# Design review: a minibinder for a Micrococcus HutD family protein

## The starting design

The starting design is a 66-residue minibinder that meets its target, a HutD family protein from Micrococcus, mainly through one long loop. All structures and binding effects here come from computation, and none has been measured.

Target sequence: MGIGTLIARHRDRPSVRWANGAGTTVELVSPQESAILTPGLPRWRLSVASLERAAPFSPLPGRHRRFLPVGGDVVLTVDGMRTPVQAGTVCEFDGGATVDLVDLPTPCHAVNLMVERTGEPAPPLPRLWSPTSGSPAPAGETLAVALEPAGDVGPFDLLRCSEADAWTAARAGTWALLVLS

Starting binder: MDPLELLERAERLVRENPTPEARELLEAVRRYMAKYPGPIPSFDEEDGEMTFSELKAFYERLERER

The predicted pose of the binder on its target:
Amino acid sequence: MGIGTLIARHRDRPSVRWANGAGTTVELVSPQESAILTPGLPRWRLSVASLERAAPFSPLPGRHRRFLPVGGDVVLTVDGMRTPVQAGTVCEFDGGATVDLVDLPTPCHAVNLMVERTGEPAPPLPRLWSPTSGSPAPAGETLAVALEPAGDVGPFDLLRCSEADAWTAARAGTWALLVLS
Amino acid sequence: MDPLELLERAERLVRENPTPEARELLEAVRRYMAKYPGPIPSFDEEDGEMTFSELKAFYERLERER
């Protein structure tokens, strides 16, 4: 039973090493692609990191960052503040913050969503929803990132979902969702 | 191509063809990696430095022209 239409297949995209060699990133959606996918929203970037050892993140001032570890817990420092992040929990911070991955007990992955700020005080859309969030599953059309393989869908594949499909994905508990409204 | 591959290629270019432009490329790659130690940003920046795409294009032009 499929939950939508494939947008990006993680395994078909290049894996790019970080400058510090501490991980790799697969970009699922570039800012340019985001403008086509969600033309009414700020530009955004969706990527999946393979976290291989402790290291600093790259700063991106002017953006809001949402970070979701998958398959392991991590500890960040965000502007010097120790910030434990459990697997499956979305952590949000300013993209311009000084962020270091300081504790990585086991290599794991992270879903990263970077969104250009609009100057509005409200956090920009899209937001990142996970099954462990305390908020209701989103209504309306969404994008879904597989956190586990499911049929022909591989881990971290990106799908476009109708409202009914988004509800199904949320109930399954194995998808992260980009909330578009 | 990733920043580590580009660094290796820029270092080799300077070693094999030490022009002022090759040295300029290598220094620009080093500055880029210091600014972005983790993942490559895909957003445009207004800081007067080359983007990763521009650095790759710079390398490709110098390689073509040697």

The binder's loop, from Y36 to E45, first lies against the target's W18 to N20 and P56 to S58, making backbone hydrogen bonds. It then continues toward the target's E27, P31, R45 and R63. Near the binder's N-terminus, D2, P3 and L4 form a second patch against the target's R17 and A19. Every edit is to the binder.

## P37W and G38A

Together, P37W and G38A shift predicted binding very unfavorably from the starting design. The binder's P37 hydrogen-bonds through its backbone to the target's A19 and N20 and rests against P56, while G38 makes a backbone hydrogen bond to the target's S58. The mutant has no reliable placement. Proline restricts the backbone and glycine permits unusual angles, so either edit could distort the loop.

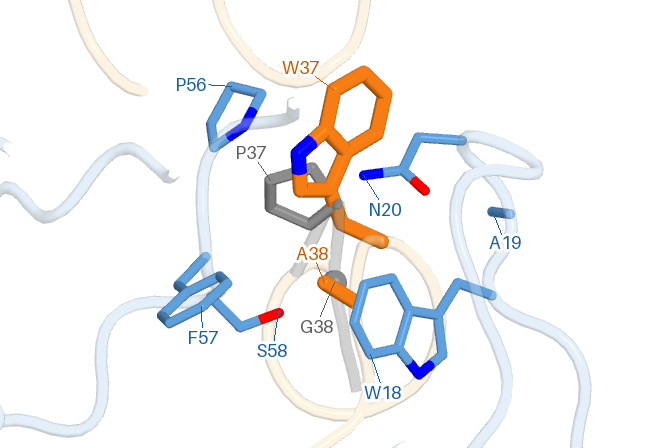
P37W and G38A near the target's A19, N20, P56 and S58, with old side chains gray, new ones orange and target residues blue. These views use one predicted model apiece and draw its polar contacts as dashes; a bond that most other predictions lack is treated as absent in the text.

## E5A and G38N

With E5A and G38N, predicted binding is far down against the starting design, and the model cannot settle on a complex. The binder's E5 only grazes the target's R17, whereas G38 bonds directly to the target's S58. Losing the glycine seems the likelier cause, though the edits are not separated.

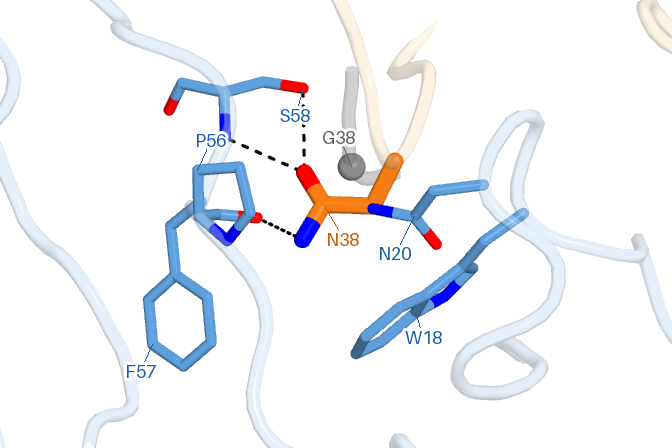
G38N beside the target's N20, P56, F57 and S58.

## D2Y

For modelled binding, D2Y is very harmful. The binder's D2 lies against the target's R17 and forms a salt bridge with it. Tyrosine keeps the contact but has no charge to pair with arginine, which suggests that an aromatic ring is a poor substitute for the carboxylate here.

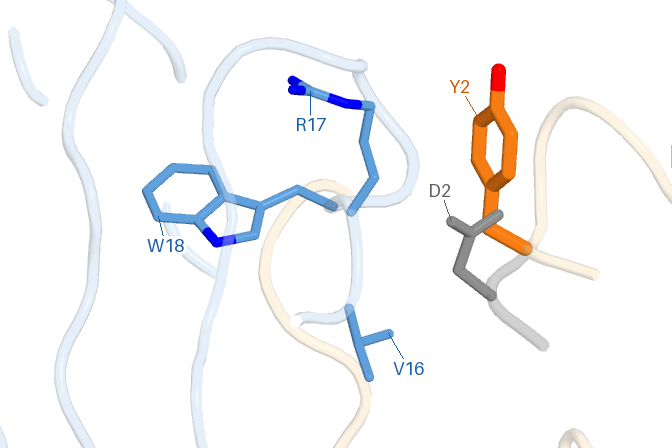
D2Y beside the target's V16, R17 and W18.

## K35I and P39L

For the K35I and P39L mutant, the expected strength of binding shrinks sharply. The binder's K35 just brushes the target's P59, but P39 sits against the target's W18 and makes a backbone hydrogen bond to S58. No dependable pose remains. Leucine is also hydrophobic, but may lack the shape and rigidity that the proline ring supplies.

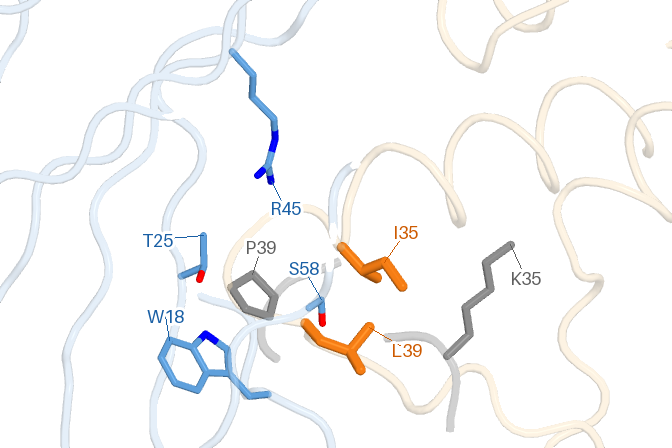
P39L and K35I, with the target's W18, T25, R45 and S58.

## M33I

With M33I installed, the design is predicted to be an inferior binder. Both methionine and isoleucine touch the target's A19 from the binder's second helix. The binder's P39 gains contact with the target's F57, while P37 loses the target's P56. The branched side chain may nudge the loop, but these contacts do not clearly explain the decline.

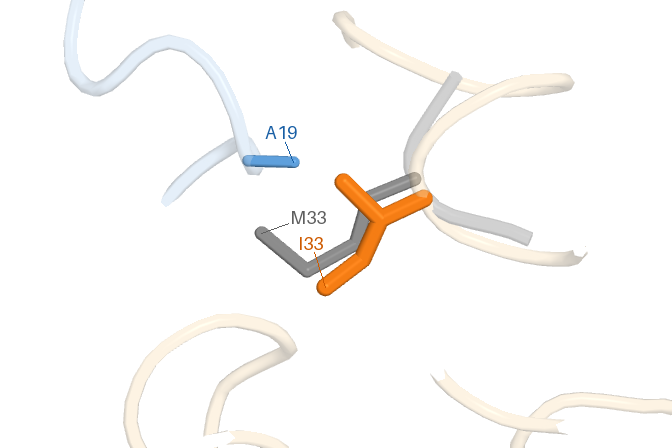
M33I next to the target's A19.

## P39D

Placed in the starting design, still the best so far, P39D moves computed binding steeply in the unfavorable direction. The proline's contacts with the target's W18 and S58 give way to an uncertain pose. This edit stands alone, so position 39 is itself sensitive. Aspartate probably both loosens the backbone and puts charge against a nonpolar ring.

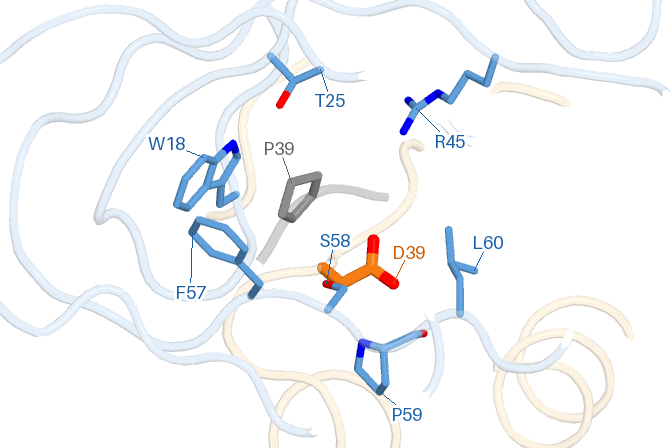
P39D laid onto the earlier design's pose, near the target's W18, F57 and S58.

## F43R

F43R takes predicted binding up from the starting design and is carried forward. The binder's F43 nestles among the target's P31, W44, R45, L60, R63, M114 and E116, yet the arginine replacing it holds no lasting contact. The binder's P37 gains the target's S58, and its E45 gains the target's P31. Hydrogen bonds from the binder's S42 to the target's R45 and from D44 to the target's R63 disappear. The loop may sit more comfortably without the ring, but the contacts alone do not account for the gain.

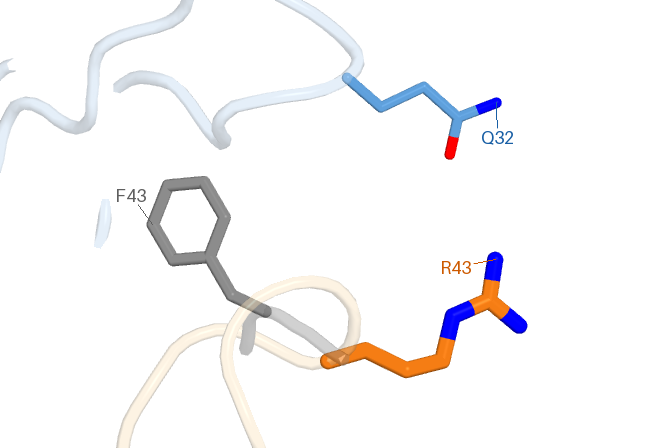
F43R near the target's Q32, with the old binder laid onto the new pose.

## P3V and E45L

Added to the F43R design, P3V and E45L are computed to be very harmful to binding. The binder's P3 touches the target's A19, and its E45 lies against the target's P31 and L60 while forming a salt bridge with R63. The mutant cannot be placed with confidence. Leucine cannot pair with arginine, though valine could also disturb the start of the first helix.

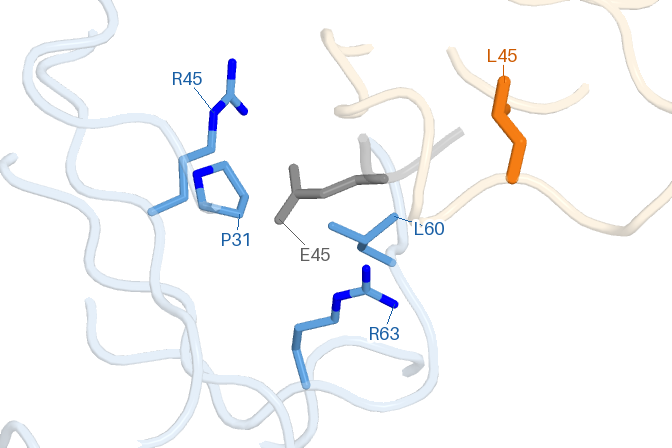
E45L laid onto the earlier design's pose, among the target's P31, R45, L60 and R63.

## D2S and P37W

With D2S and P37W, modelled binding weakens greatly relative to the best design so far, and no convincing pose emerges. Serine removes the charge facing the target's R17. Tryptophan replaces a compact ring fitted against the target's A19, N20, P56 and S58. Either could be responsible, as P37W is again paired with another edit.

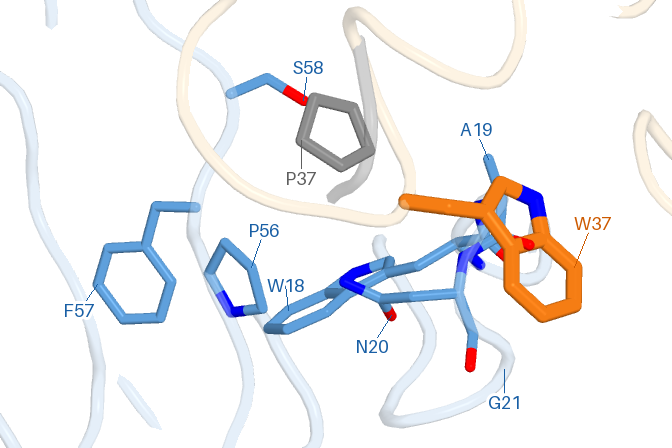
P37W laid onto the earlier design's pose, near the target's A19, N20, P56 and S58.

## L4F and D44E

L4F and D44E are expected to give a poorer binder than the best design so far. Phenylalanine keeps leucine's contact with the target's R17 and trades A19 for G21. The binder's D44 only skims the target's Q32 and R43, whereas the longer glutamate reaches P31 and hydrogen-bonds to the Q32 backbone.

Elsewhere, the binder's P3 gains the target's V16 as I40 loses it, and S42 swaps packing against the target's R45 for a hydrogen bond. The binder's G38 also loses a backbone hydrogen bond with the target's A19. This mixed exchange singles out neither edit.

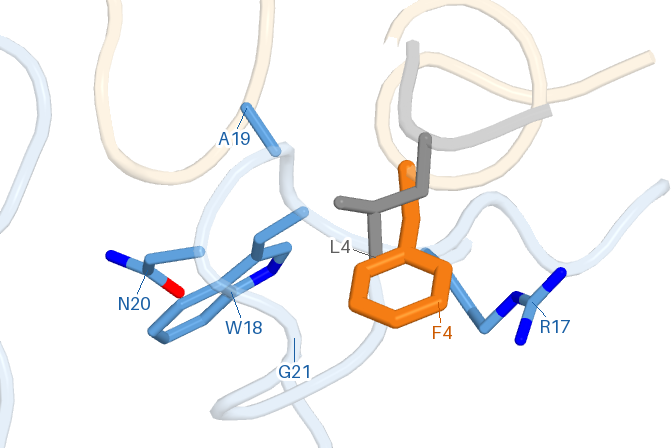
L4F beside the target's R17, A19 and G21.

## L4Y and M33A

Placed in the F43R design, L4Y and M33A shift predicted binding favorably, and both are carried forward. Tyrosine touches the target's R17 and G21, as phenylalanine does, while alanine gives up most of methionine's contact with the target's A19. The binder's G38 again loses its bond with that A19, and E45 leaves the target's L60. A more polar residue at 4 or less bulk at 33 might help, but the contacts offer no clear explanation.

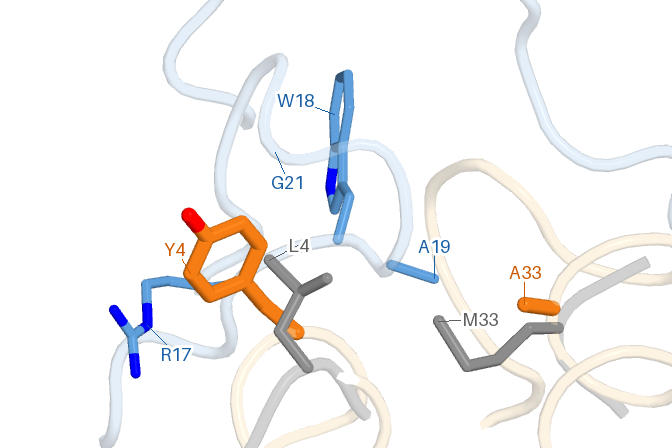
L4Y and M33A around the target's R17, A19 and G21.

## D2S and S42R

D2S and S42R send computed binding far below the best design so far, leaving the pose unresolved. The binder's D2 touches the target's V16, bonds to the R17 backbone and pairs with that arginine's charge. Its S42 hydrogen-bonds to the target's E27 between P31 and R45. An arginine there may be crowded and repelled by the target's R45, although losing the aspartate could be enough.

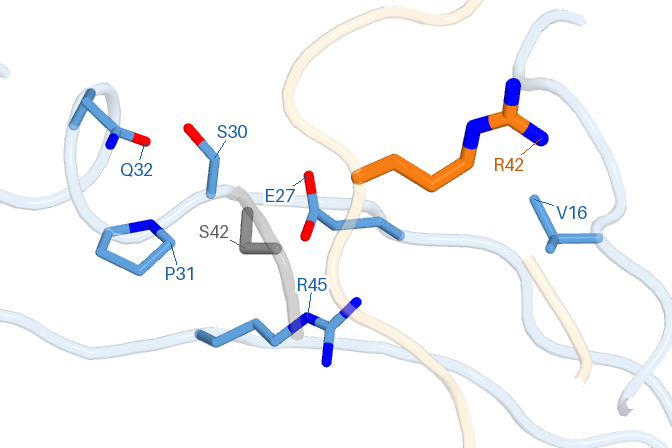
S42R laid onto the earlier design's pose, near the target's E27, P31 and R45.

## Y4D and I40S

For predicted binding, Y4D and I40S are beneficial, and this mutant becomes the best design so far. Aspartate stays against the target's R17 and returns from G21 to A19. Its charge may complement the arginine, though no salt bridge is seen. Serine preserves isoleucine's backbone hydrogen bond to the target's R45, and the binder's P39 gains the target's F57. Neither edit can take the credit alone.

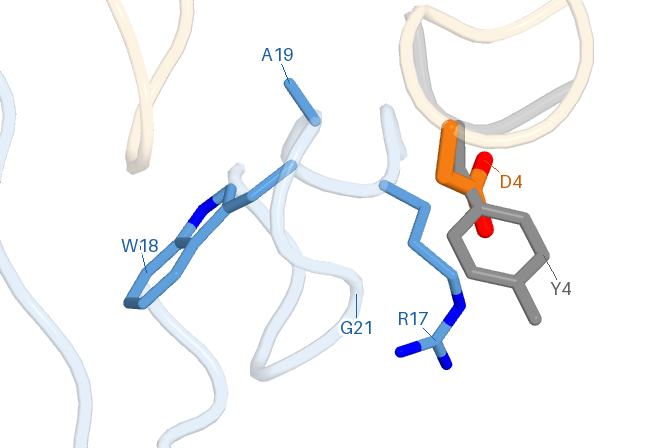
Y4D beside the target's R17, A19 and G21.

## P39R

For the P39R mutant, the expected strength of binding falls far below the best design so far. Proline lies against the target's W18 and F57 and bonds through its backbone to S58, while arginine yields no trustworthy pose. With both charges poorly tolerated, the site appears to favor a compact, rigid, nonpolar residue.

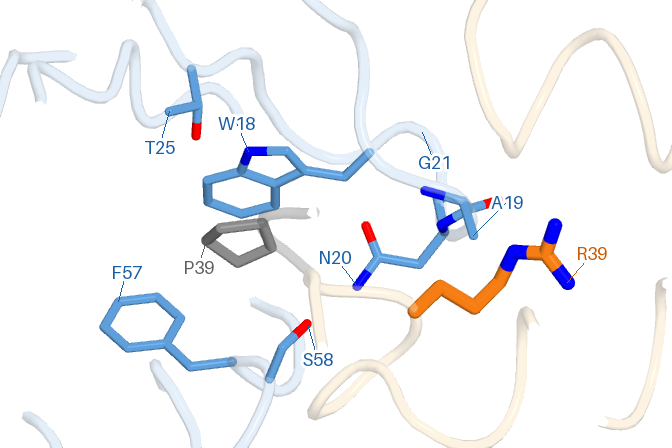
P39R laid onto the earlier design's pose, near the target's W18, F57 and S58.

## D4S and G38L

With D4S and G38L installed, the binder is predicted to be greatly inferior, and its placement becomes uncertain. Serine removes the acid beside the target's R17 and A19, and leucine adds bulk where glycine bonds to the target's S58. Position 4 accepts quite different side chains, so suspicion falls on position 38, without proof.

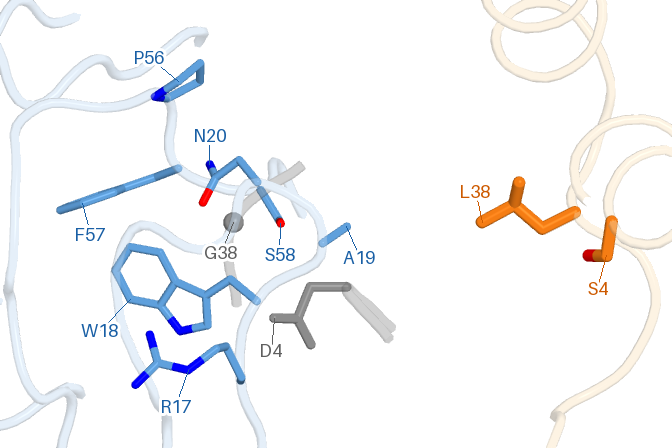
G38L and D4S laid onto the earlier design's pose, near the target's R17, A19 and S58.

## D44Y

D44Y shifts modelled binding unfavorably from the best design so far. Aspartate touches the target's P31, whereas tyrosine lies against Q32, and the binder's P39 loses the target's F57. Since the D44E mutant also declines, the shorter side chain may suit this spot better.

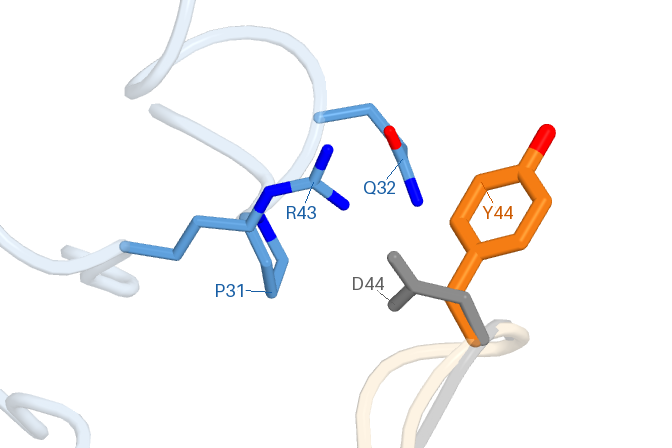
D44Y near the target's P31, Q32 and R43.

## The best design overall

The best design is the one reached with Y4D and I40S. It differs from the start by L4D, M33A, I40S and F43R, and its predicted binding is far better, with a confidently modelled interface.

Final binder: MDPDELLERAERLVRENPTPEARELLEAVRRYAAKYPGPSPSRDEEDGEMTFSELKAFYERLERER

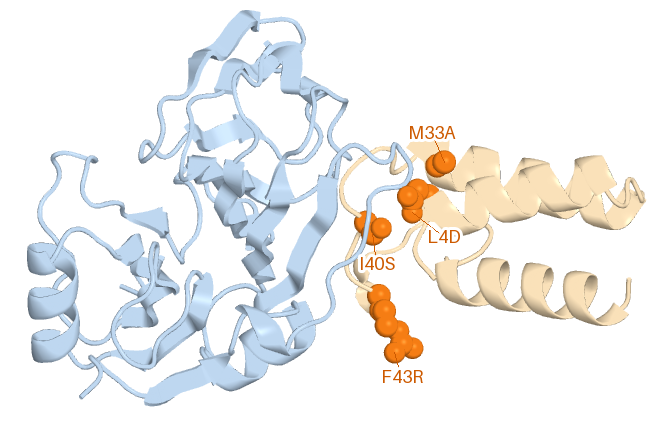
The final complex, with the target pale blue, the binder pale orange and side chains that differ from the start as orange spheres.

## What this target wants

The predictions favor keeping the binder's P37, G38 and P39, which lay backbone hydrogen bonds along the target's A19, N20 and S58 and set a proline against its W18 and F57. Every mutant altering this stretch fares much worse, though only P39 is tested alone.

They also favor aspartate at binder position 2, facing the target's R17, even though the final model shows a backbone hydrogen bond there in place of the salt bridge. The best design keeps a small hydrogen-bonding S42 by the target's E27, a short D44 by its P31 and an acidic E45 paired with its R63. Support for S42 and E45 comes only from paired edits, as does support for D4, A33 and S40.

The substitutions to avoid are aromatics at 2 or 44, isoleucine at 33, charge at 39 and probably any side chain at 38. Extensive hydrophobic contact is not automatically rewarded either: at binder position 43, the predictions prefer an arginine with no steady contact to a well-surrounded phenylalanine.